The target is PAM7971_00148, a UPF0235 protein from Rhodobacterales; the sequence here may be one domain of it. The binder, an antibody Fv, sits on a site made of strands, a neighbouring helix and nearby loops.

Target sequence: MSNTALSDKDKLQADLRAAVQENTVHVRVTPKASRNAVLMQDGAVRVYVTCVPENGKATKEVVKLLAKTLGVSKSQIALLRGAISRDKVFQITGL

Starting Fv: VH: QVQLVQSGAEVKKPGASVKVSCKASGYTFTRALIHWVRQAPGQGLEWMGYIWPADDLIKYNEKFRGKATMTSDTSASTAYMELSSLRSDDTAVYYCARQPDSGPELDYWGQGTTVTVSS VL: DIVMTQSPSTLSASVGDRVTITCKASQDIKKYLAWYQQKPGKAPKLLISDASKLQSGVPSRFSGSGSGTEFTLTISSLQPDDFATYFCQQTRPVPTTFGQGTKLEIK

Predicted complex (target, then binder):
């Protein structure tokens, strides 16, 4: 499985970009995870962050992971909804 | 009861800076966003950006990037906005306003801080 | 940026009149629109969320309607307390933008 990590990364980016509709993406966040990760599951975007369990303190790390995965800068991402919720809505511009 | 109390009026000369405070009470400060909105004399409302105090997640209106700096102090339940390199056209009333987690609307507003820039 | 255009800019009316203020968005904003009332020297007060949801404590003579690009605020029977400036705001996407305001004056 040579280059599987690169192929998986490219597929994840494509899938996440496809999940952005009308510059908007819904994500489900799990804090206090064993690692930082973005996954596509059941047609939904799931984001895992290692940060402490307070949901509100995880959002900045979620923005970092989304930006990296989408291949955009953090300035292209805005929180629209769910500051204290596991279910967050972000605006992504410039895709 | 939710309340946002802003610092008092400021008179400044061109080139100076000003830091406006917005002290929140009646809710958990880290559970909502604080927006900054300005209103020049006789004009409408102009959105400047927001800060989410829980982890200093900030979004600026690009028009004000470099002019405004938003910060917060969660231990004091206070948001701040600093305006740098003041010019006469920065003369306005500056409001802070809360966006609750339940929706994007600005449900509670501070009383406003008048900043006057004159030589 | 989405431009929000209000009409009229100034509206003169009498107590008891039915008044309608229009807000037009330069793009489809679905129902992501709020209405605010501002009296001289005071902060804006939220009246309507989601184009039509009346905020608690706002008199029932206020109503909002519309979706997409055209929205209205209606005051069914104007009262003396209603003379103020009214602003619409599109609340999604970011950057959020306000209309230029409609000043409602006593005739």
């Amino acid at each position: 499985m040579s280059n599987t990590a690169l192929s998986d990364k490219d597929k994840l980016q494509a899938d996440l970009r496809a999940a952005v509709q009308e510059n908007t993406v819904h994500v489900r966040v799990t804090p206090k995870a064993s690692r930082n990760a973005v996954l596509m599951q059941d047609g939904a975007v799931r984001v895992y962050v290692t940060c402490v369990p307070e949901n509100g303190k995880a959002t900045k790390e979620v923005v970092k992971l989304l930006a990296k995965t989408l291949g955009v800068s953090k300035s292209q991402i805005a929180l629209l909804r769910g500051a204290i919720s596991r279910d967050k809505v972000f605006q992504i511009t410039g895709l | 009861q939710v309340q946002l109390v802003q610092s008092g009026a400021e008179v400044k000369k061109p080139g100076a800076s000003v830091k406006v405070s917005c002290k929140a009470s009646g809710y958990t400060f880290t559970r909502a966003l604080i927006h900054w909105v300005r209103q020049a004399p006789g004009q409408g409302l102009e959105w400047m950006g927001y800060i989410w105090p829980a982890d200093d997640l900030i979004k600026y209106n690009e028009k004000f990037r470099g002019k405004a700096t938003m910060t917060s102090d969660t231990s004091a339940s206070t948001a701040y906005m600093e305006l740098s390199s003041l010019r006469s056209d920065d003369t306005a009333v500056y409001y802070c306003a809360r966006q609750p987690d339940s929706g994007p609307e600005l449900d509670y507003w501070g009383q406003g801080t008048t900043v006057t820039v004159s030589s | 940026d989405i431009v929000m255009t209000q009409s009229p800019s100034t509206l003169s009316a009498s107590v008891g009149d039915r008044v309608t203020i229009t807000c037009k968005a330069s793009q489809d904003i679905k129902k992501y629109l709020a209405w605010y009332q501002q009296k001289p020297g005071k902060a804006p007060k939220l009246l309507i969320s989601d184009a039509s949801k009346l905020q608690s404590g706002v008199p029932s003579r206020f109503s909002g309607s519309g979706s997409g690009t055209e929205f209205t605020l209606t005051i069914s029977s104007l009262q003396p307390d209603d003379f103020a400036t009214y602003f619409c705001q599109q609340t999604r996407p970011v950057p959020t933008t306000f209309g230029q305001g409609t000043k409602l004056e006593i005739k």

Numbering runs sequentially along each chain and follows no antibody scheme. At the start, heavy Y50, D55, K59 and D101 hydrogen-bond to the target's backbone, while light K30 forms a salt bridge with target E22. Every structure and change in binding below is computed, not measured.

## Mutant 1

Heavy R31→G and L57→I are made together. In the starting design, the first baseline, the arginine in CDR-H1 rests against target I84 and the leucine in CDR-H2 against target L79. Predicted binding is weaker. No reliable pose emerges, and the cost cannot be assigned to either substitution.

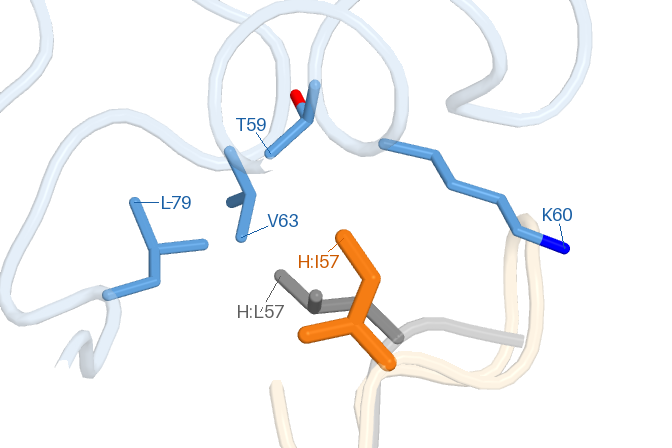
Heavy L57→I near target T59, K60, V63 and L79, with the old side chain gray, the new one orange and target residues blue. The close-ups each come from a single predicted structure, whose polar contacts are dashed; the text counts only contacts that most of the models share.

## Mutant 2

Light P93→T replaces a CDR-L3 proline that only grazes target Q91. Predicted binding is much stronger, and this mutant becomes the baseline.

The threonine merely brushes target L80 and Q91, but contacts shift elsewhere. Heavy W52 gains a hydrogen bond to the backbone of target G56, heavy L57 moves from target L79 to K60 and V63, and light R92 leaves target L80. Proline restricts the backbone, so removing it may let the Fv seat differently.

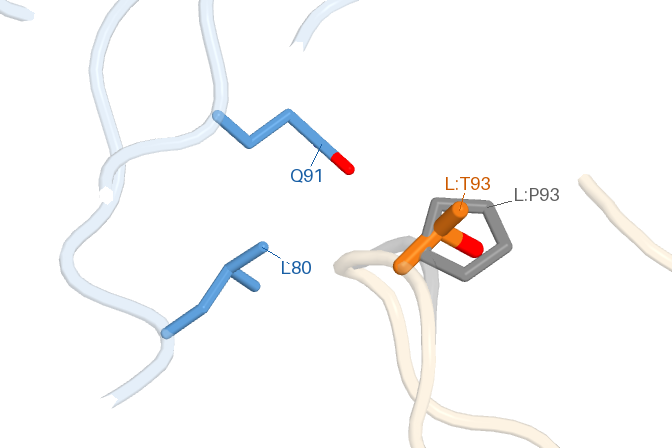
Light P93→T beside target L80 and Q91.

## Mutant 3

Light Y32→W is paired with light V94→T. The tyrosine in CDR-L1 lies against target R81; the valine contacts target A78 and hydrogen-bonds through its backbone to target Q91. The pair makes predicted binding much weaker, and the complex cannot be placed with confidence. The larger ring may crowd its site, or the new hydroxyl may suit a nonpolar contact poorly.

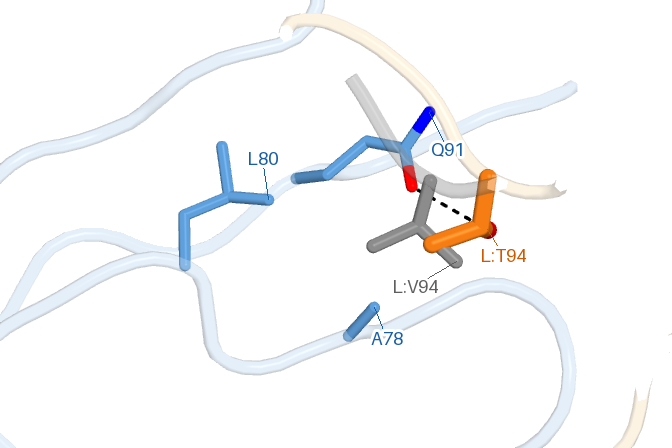
Light V94→T with target A78, L80 and Q91.

## Mutant 4

In CDR-H3, heavy G103→W replaces a glycine that skims target L80 and R81. The result is weaker predicted binding. Despite its size, the tryptophan finds no lasting target contact, and the loop may need glycine's flexibility.

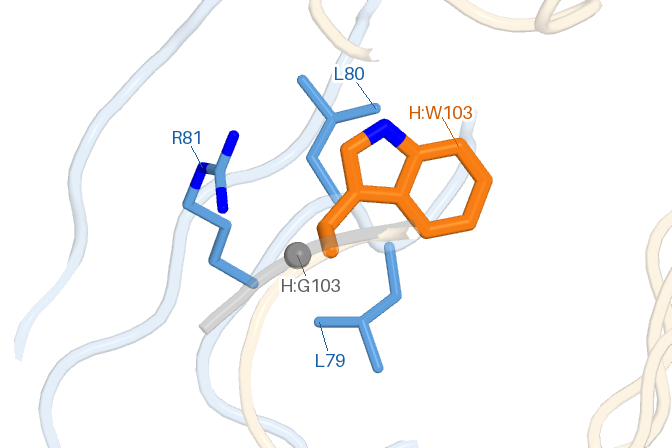
Heavy G103→W near target L79, L80 and R81.

## Mutant 5

Heavy R31→M puts an uncharged side chain in place of the arginine resting on target I84. Predicted binding comes out weaker. Methionine keeps that contact, while heavy L57 loses target K60. Packing alone seems insufficient at this position, which may favor a polar tip.

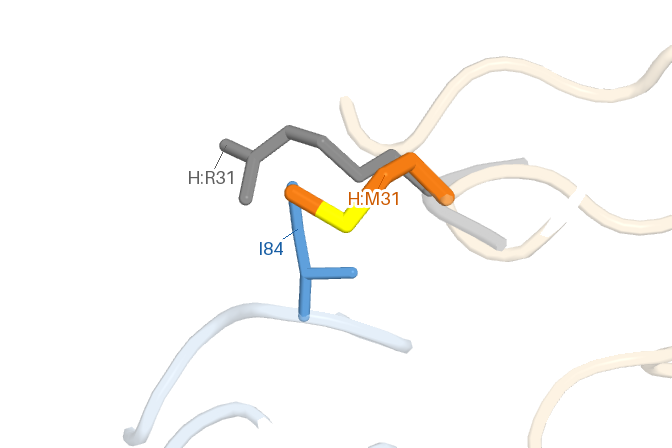
Heavy R31→M beside target I84.

## Mutant 6

Light T91→L changes a CDR-L3 threonine in marginal contact with target R81. Binding is predicted to be much weaker, with no trustworthy pose. So faint a contact does not explain the loss; the threonine may instead support the loop's shape.

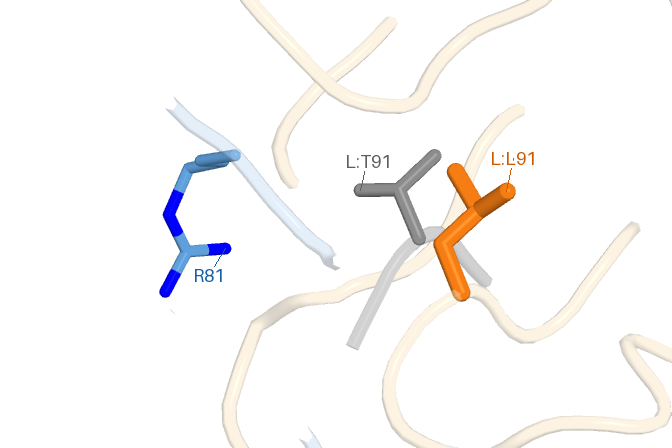
Light T91→L near target R81.

## Mutant 7

Light T91→V swaps the hydroxyl of the same threonine, at the edge of target R81, for a methyl group. Predicted binding is much weaker, and the pose is again uncertain. Valine nearly matches threonine in shape, so the hydroxyl is probably what both replacements miss.

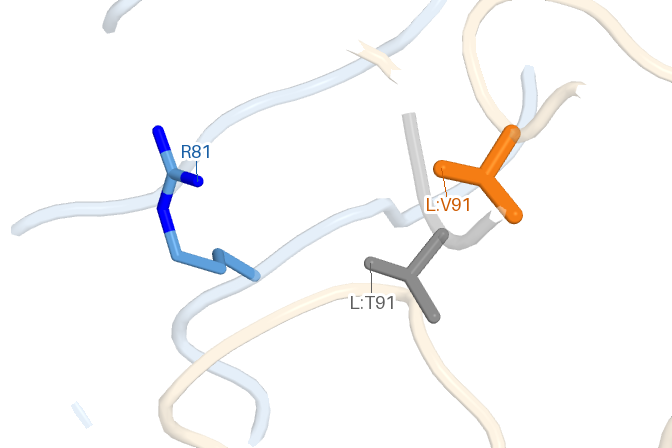
Light T91→V near target R81.

## Mutant 8

Heavy L33→I moves the branch point of a CDR-H1 side chain that brushes target L79 and A83. Predicted binding is about the same, and the baseline keeps leucine. Isoleucine settles against target A83, suggesting room for either isomer.

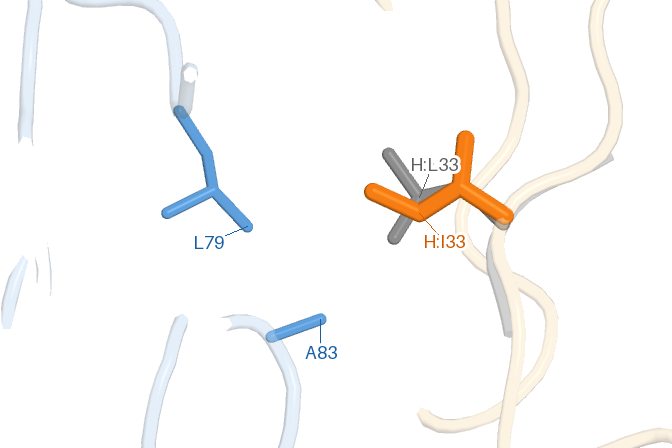
Heavy L33→I with target L79 and A83.

## Mutant 9

Heavy P100→E and P104→R put charges into CDR-H3. The first proline has no consistent target contact, and the second grazes target L80 and R81. Together they give much weaker predicted binding and no dependable pose. The new arginine may be repelled by target R81, or losing heavy P100 may loosen the loop.

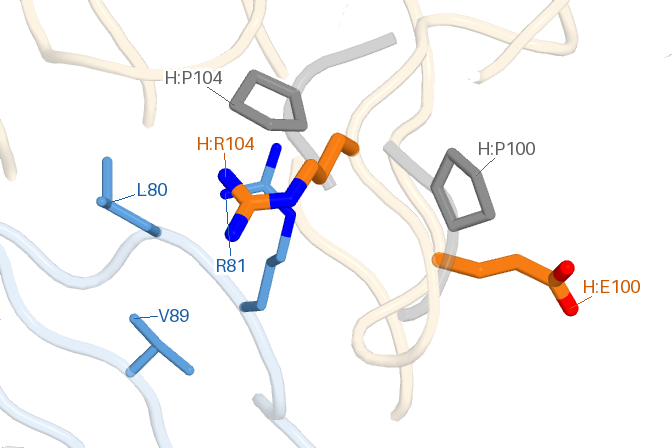
Heavy P104→R and P100→E, laid onto the earlier design's pose, with target L80, R81 and V89.

## Mutant 10

Heavy R31→Y comes with heavy K59→A. The arginine contacts target I84, while the lysine in CDR-H2 lies along target A78 and hydrogen-bonds to the backbone of target S75. This mutant's predicted binding is much weaker.

Tyrosine still meets target I84, but alanine loses the hydrogen bond and scarcely reaches target A78. Heavy W52 trades its bond to target G56 and its contact with I84 for packing against T59 and L79, and heavy L57 loses target K60. The missing lysine bond is a plausible cause, though the tyrosine may contribute.

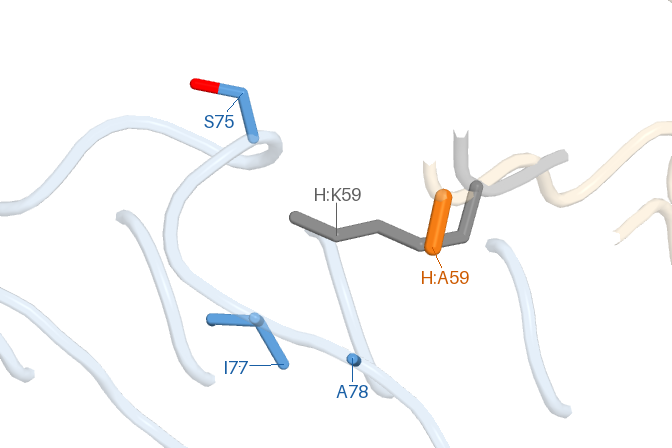
Heavy K59→A beside target S75, I77 and A78.

## Mutant 11

Heavy P104→L replaces the CDR-H3 proline that just reaches target L80 and R81. Predicted binding is stronger, and the substitution joins light T93 in the baseline. The leucine packs against target L80, probably burying nonpolar surface that the compact proline leaves exposed.

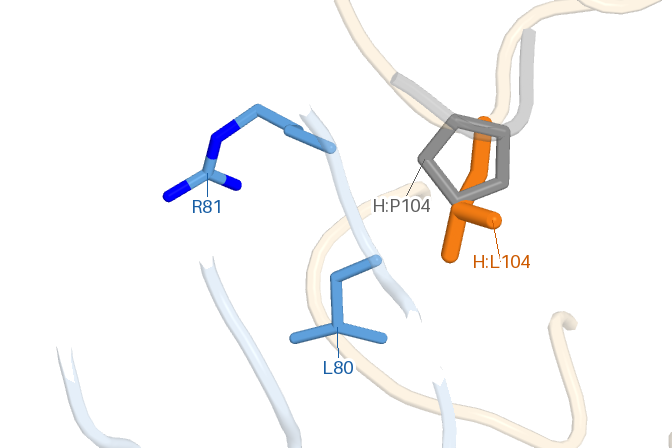
Heavy P104→L with target L80 and R81.

## Mutant 12

Heavy A54→W enlarges a CDR-H2 residue in faint contact with target N55 and K57. Weaker predicted binding follows. The new ring lies against target E54 and G56, while heavy W52 shifts from target I84 to T59. The bulk may disturb neighbouring contacts by more than it contributes.

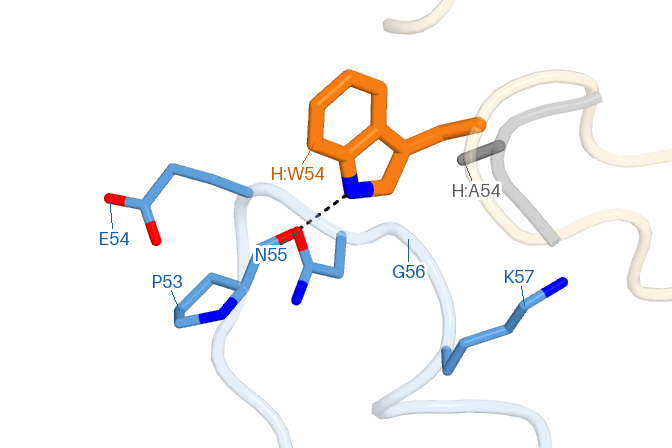
Heavy A54→W near target P53, E54, N55, G56 and K57.

## Mutant 13

Heavy D101→N removes a charge from CDR-H3. The aspartate packs against target G82 and I84, shares a backbone-to-backbone hydrogen bond with G82, and bonds to the backbone of A83 and I84. Predicted binding hardly changes, and aspartate stays. Asparagine retains only the packing on target I84, so the contacts do not explain this tolerance.

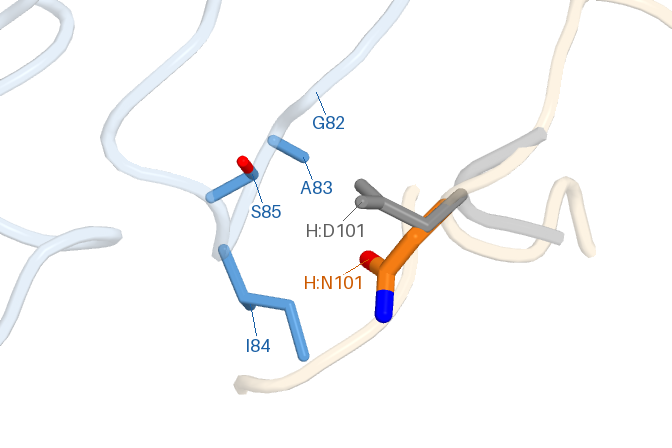
Heavy D101→N with target G82, A83, I84 and S85.

## Mutant 14

Light K30→Y and Y32→D both alter CDR-L1, where the lysine forms a salt bridge with target E22 and the tyrosine leans on target R81. With both in place, predicted binding is weaker. Neither new residue holds a target contact, even though aspartate could in principle pair with arginine. Either lost interaction may account for the result.

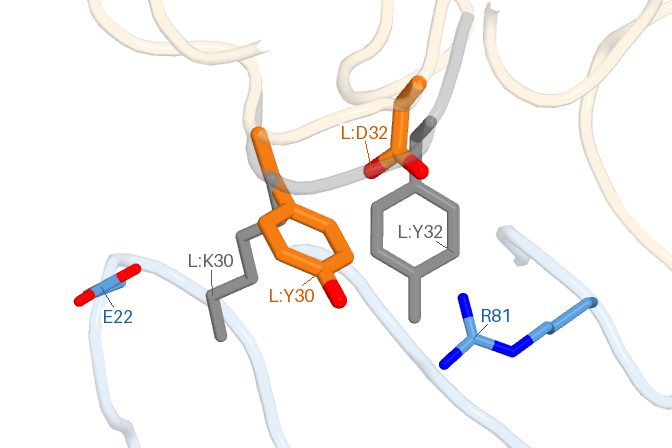
Light K30→Y and Y32→D near target E22 and R81.

## Mutant 15

Heavy R31→Q and W52→N introduce two amides. In the current baseline, the arginine hydrogen-bonds to target N55 and packs against N55 and I84. The tryptophan in CDR-H2 bonds to the backbone of target G56 and covers G56, A83 and I84. Binding is predicted to be stronger, and both substitutions enter the baseline.

Glutamine preserves the arginine's contacts. Asparagine keeps the bond to target G56 without the ring's packing, and heavy L33 now rests on target L79. Smaller side chains may allow a closer fit, but neither substitution can be credited alone.

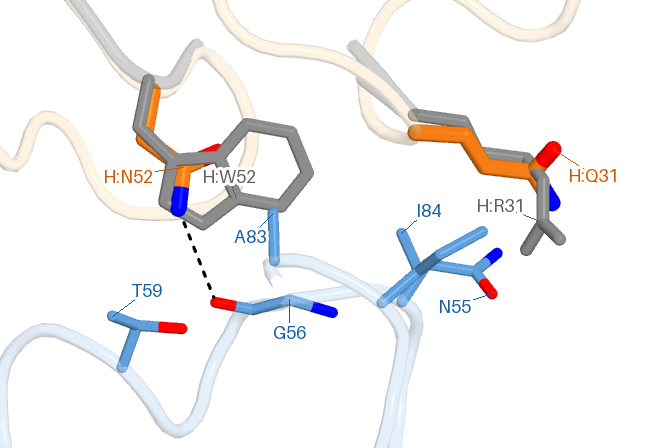
Heavy W52→N and R31→Q with target N55, G56, T59, A83 and I84.

## Mutant 16

Light R92→G removes a CDR-L3 side chain that now forms a salt bridge with target E22. Predicted binding is essentially unchanged, and the baseline retains arginine. Glycine only skims target L80 and Q91. The bridge may be dispensable because light K30 also pairs with that glutamate.

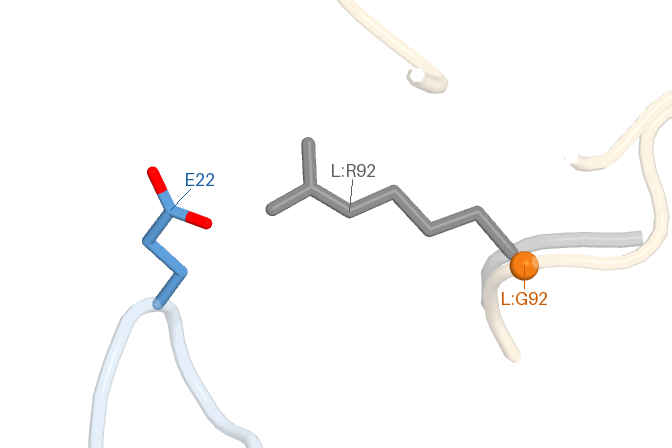
Light R92→G near target E22.

## Mutant 17

Heavy A54→P replaces an alanine that now sits against target G56 and K57. Predicted binding stays about level, so the substitution is not carried forward. Proline keeps both contacts and adds target N55, suggesting that a compact residue fits here more easily than tryptophan.

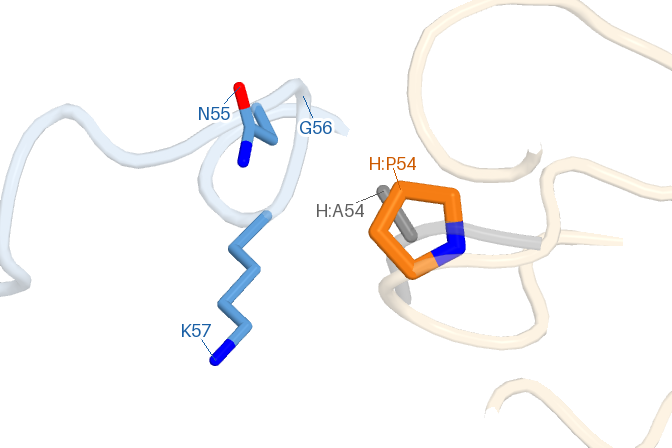
Heavy A54→P beside target N55, G56 and K57.

## What the predictions favor

The best design is mutant 15, which carries light P93→T and heavy R31→Q, W52→N and P104→L. Its predicted binding is much stronger than that of the start, and its interface is modelled with confidence.

Final Fv: VH: QVQLVQSGAEVKKPGASVKVSCKASGYTFTQALIHWVRQAPGQGLEWMGYINPADDLIKYNEKFRGKATMTSDTSASTAYMELSSLRSDDTAVYYCARQPDSGLELDYWGQGTTVTVSS VL: DIVMTQSPSTLSASVGDRVTITCKASQDIKKYLAWYQQKPGKAPKLLISDASKLQSGVPSRFSGSGSGTEFTLTISSLQPDDFATYFCQQTRTVPTTFGQGTKLEIK

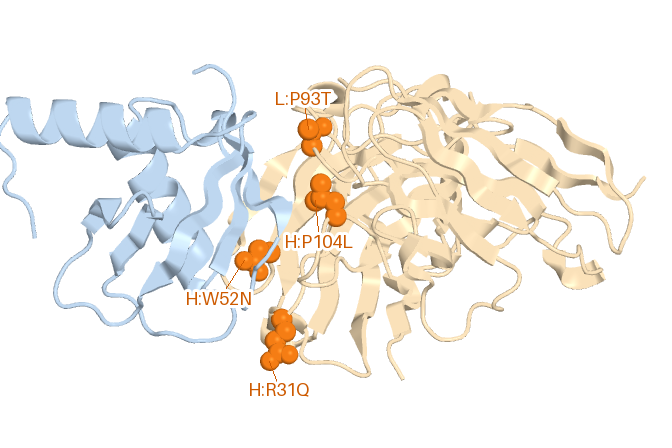
The whole final complex, with the target pale blue, the binder pale orange and side chains that differ from the start as orange spheres.

The predictions favor a binder that offers polar groups to the target's backbone and nonpolar ones to its strand leucines. Heavy Y50 bonds to the backbone of target L79, heavy N52 to that of G56, heavy D55 to T59 and K60, heavy K59 to S75, and heavy Q99 to L80. Heavy D101 holds the target loop from G82 to I84, although asparagine does about as well. Leucines at heavy 33 and 104 cover target L79 and L80, and heavy L57 reaches target V63. Amides at heavy 31 and 52 are favored as a pair.

On the light chain, the models prefer threonine at both 91 and 93, though neither makes much target contact. Light K30 supplies a positive charge for target E22, light Y32 a ring and a hydrogen bond for target R81, and light V94 a small nonpolar contact for target A78. Light R92 appears replaceable.

Predicted binding is weaker with tryptophan at heavy 54 or 103, methionine at heavy 31, or leucine or valine at light 91. Shortening heavy K59, charging heavy 100 and 104, and replacing light K30, Y32 or V94 also look unfavorable, though that evidence comes only from paired substitutions.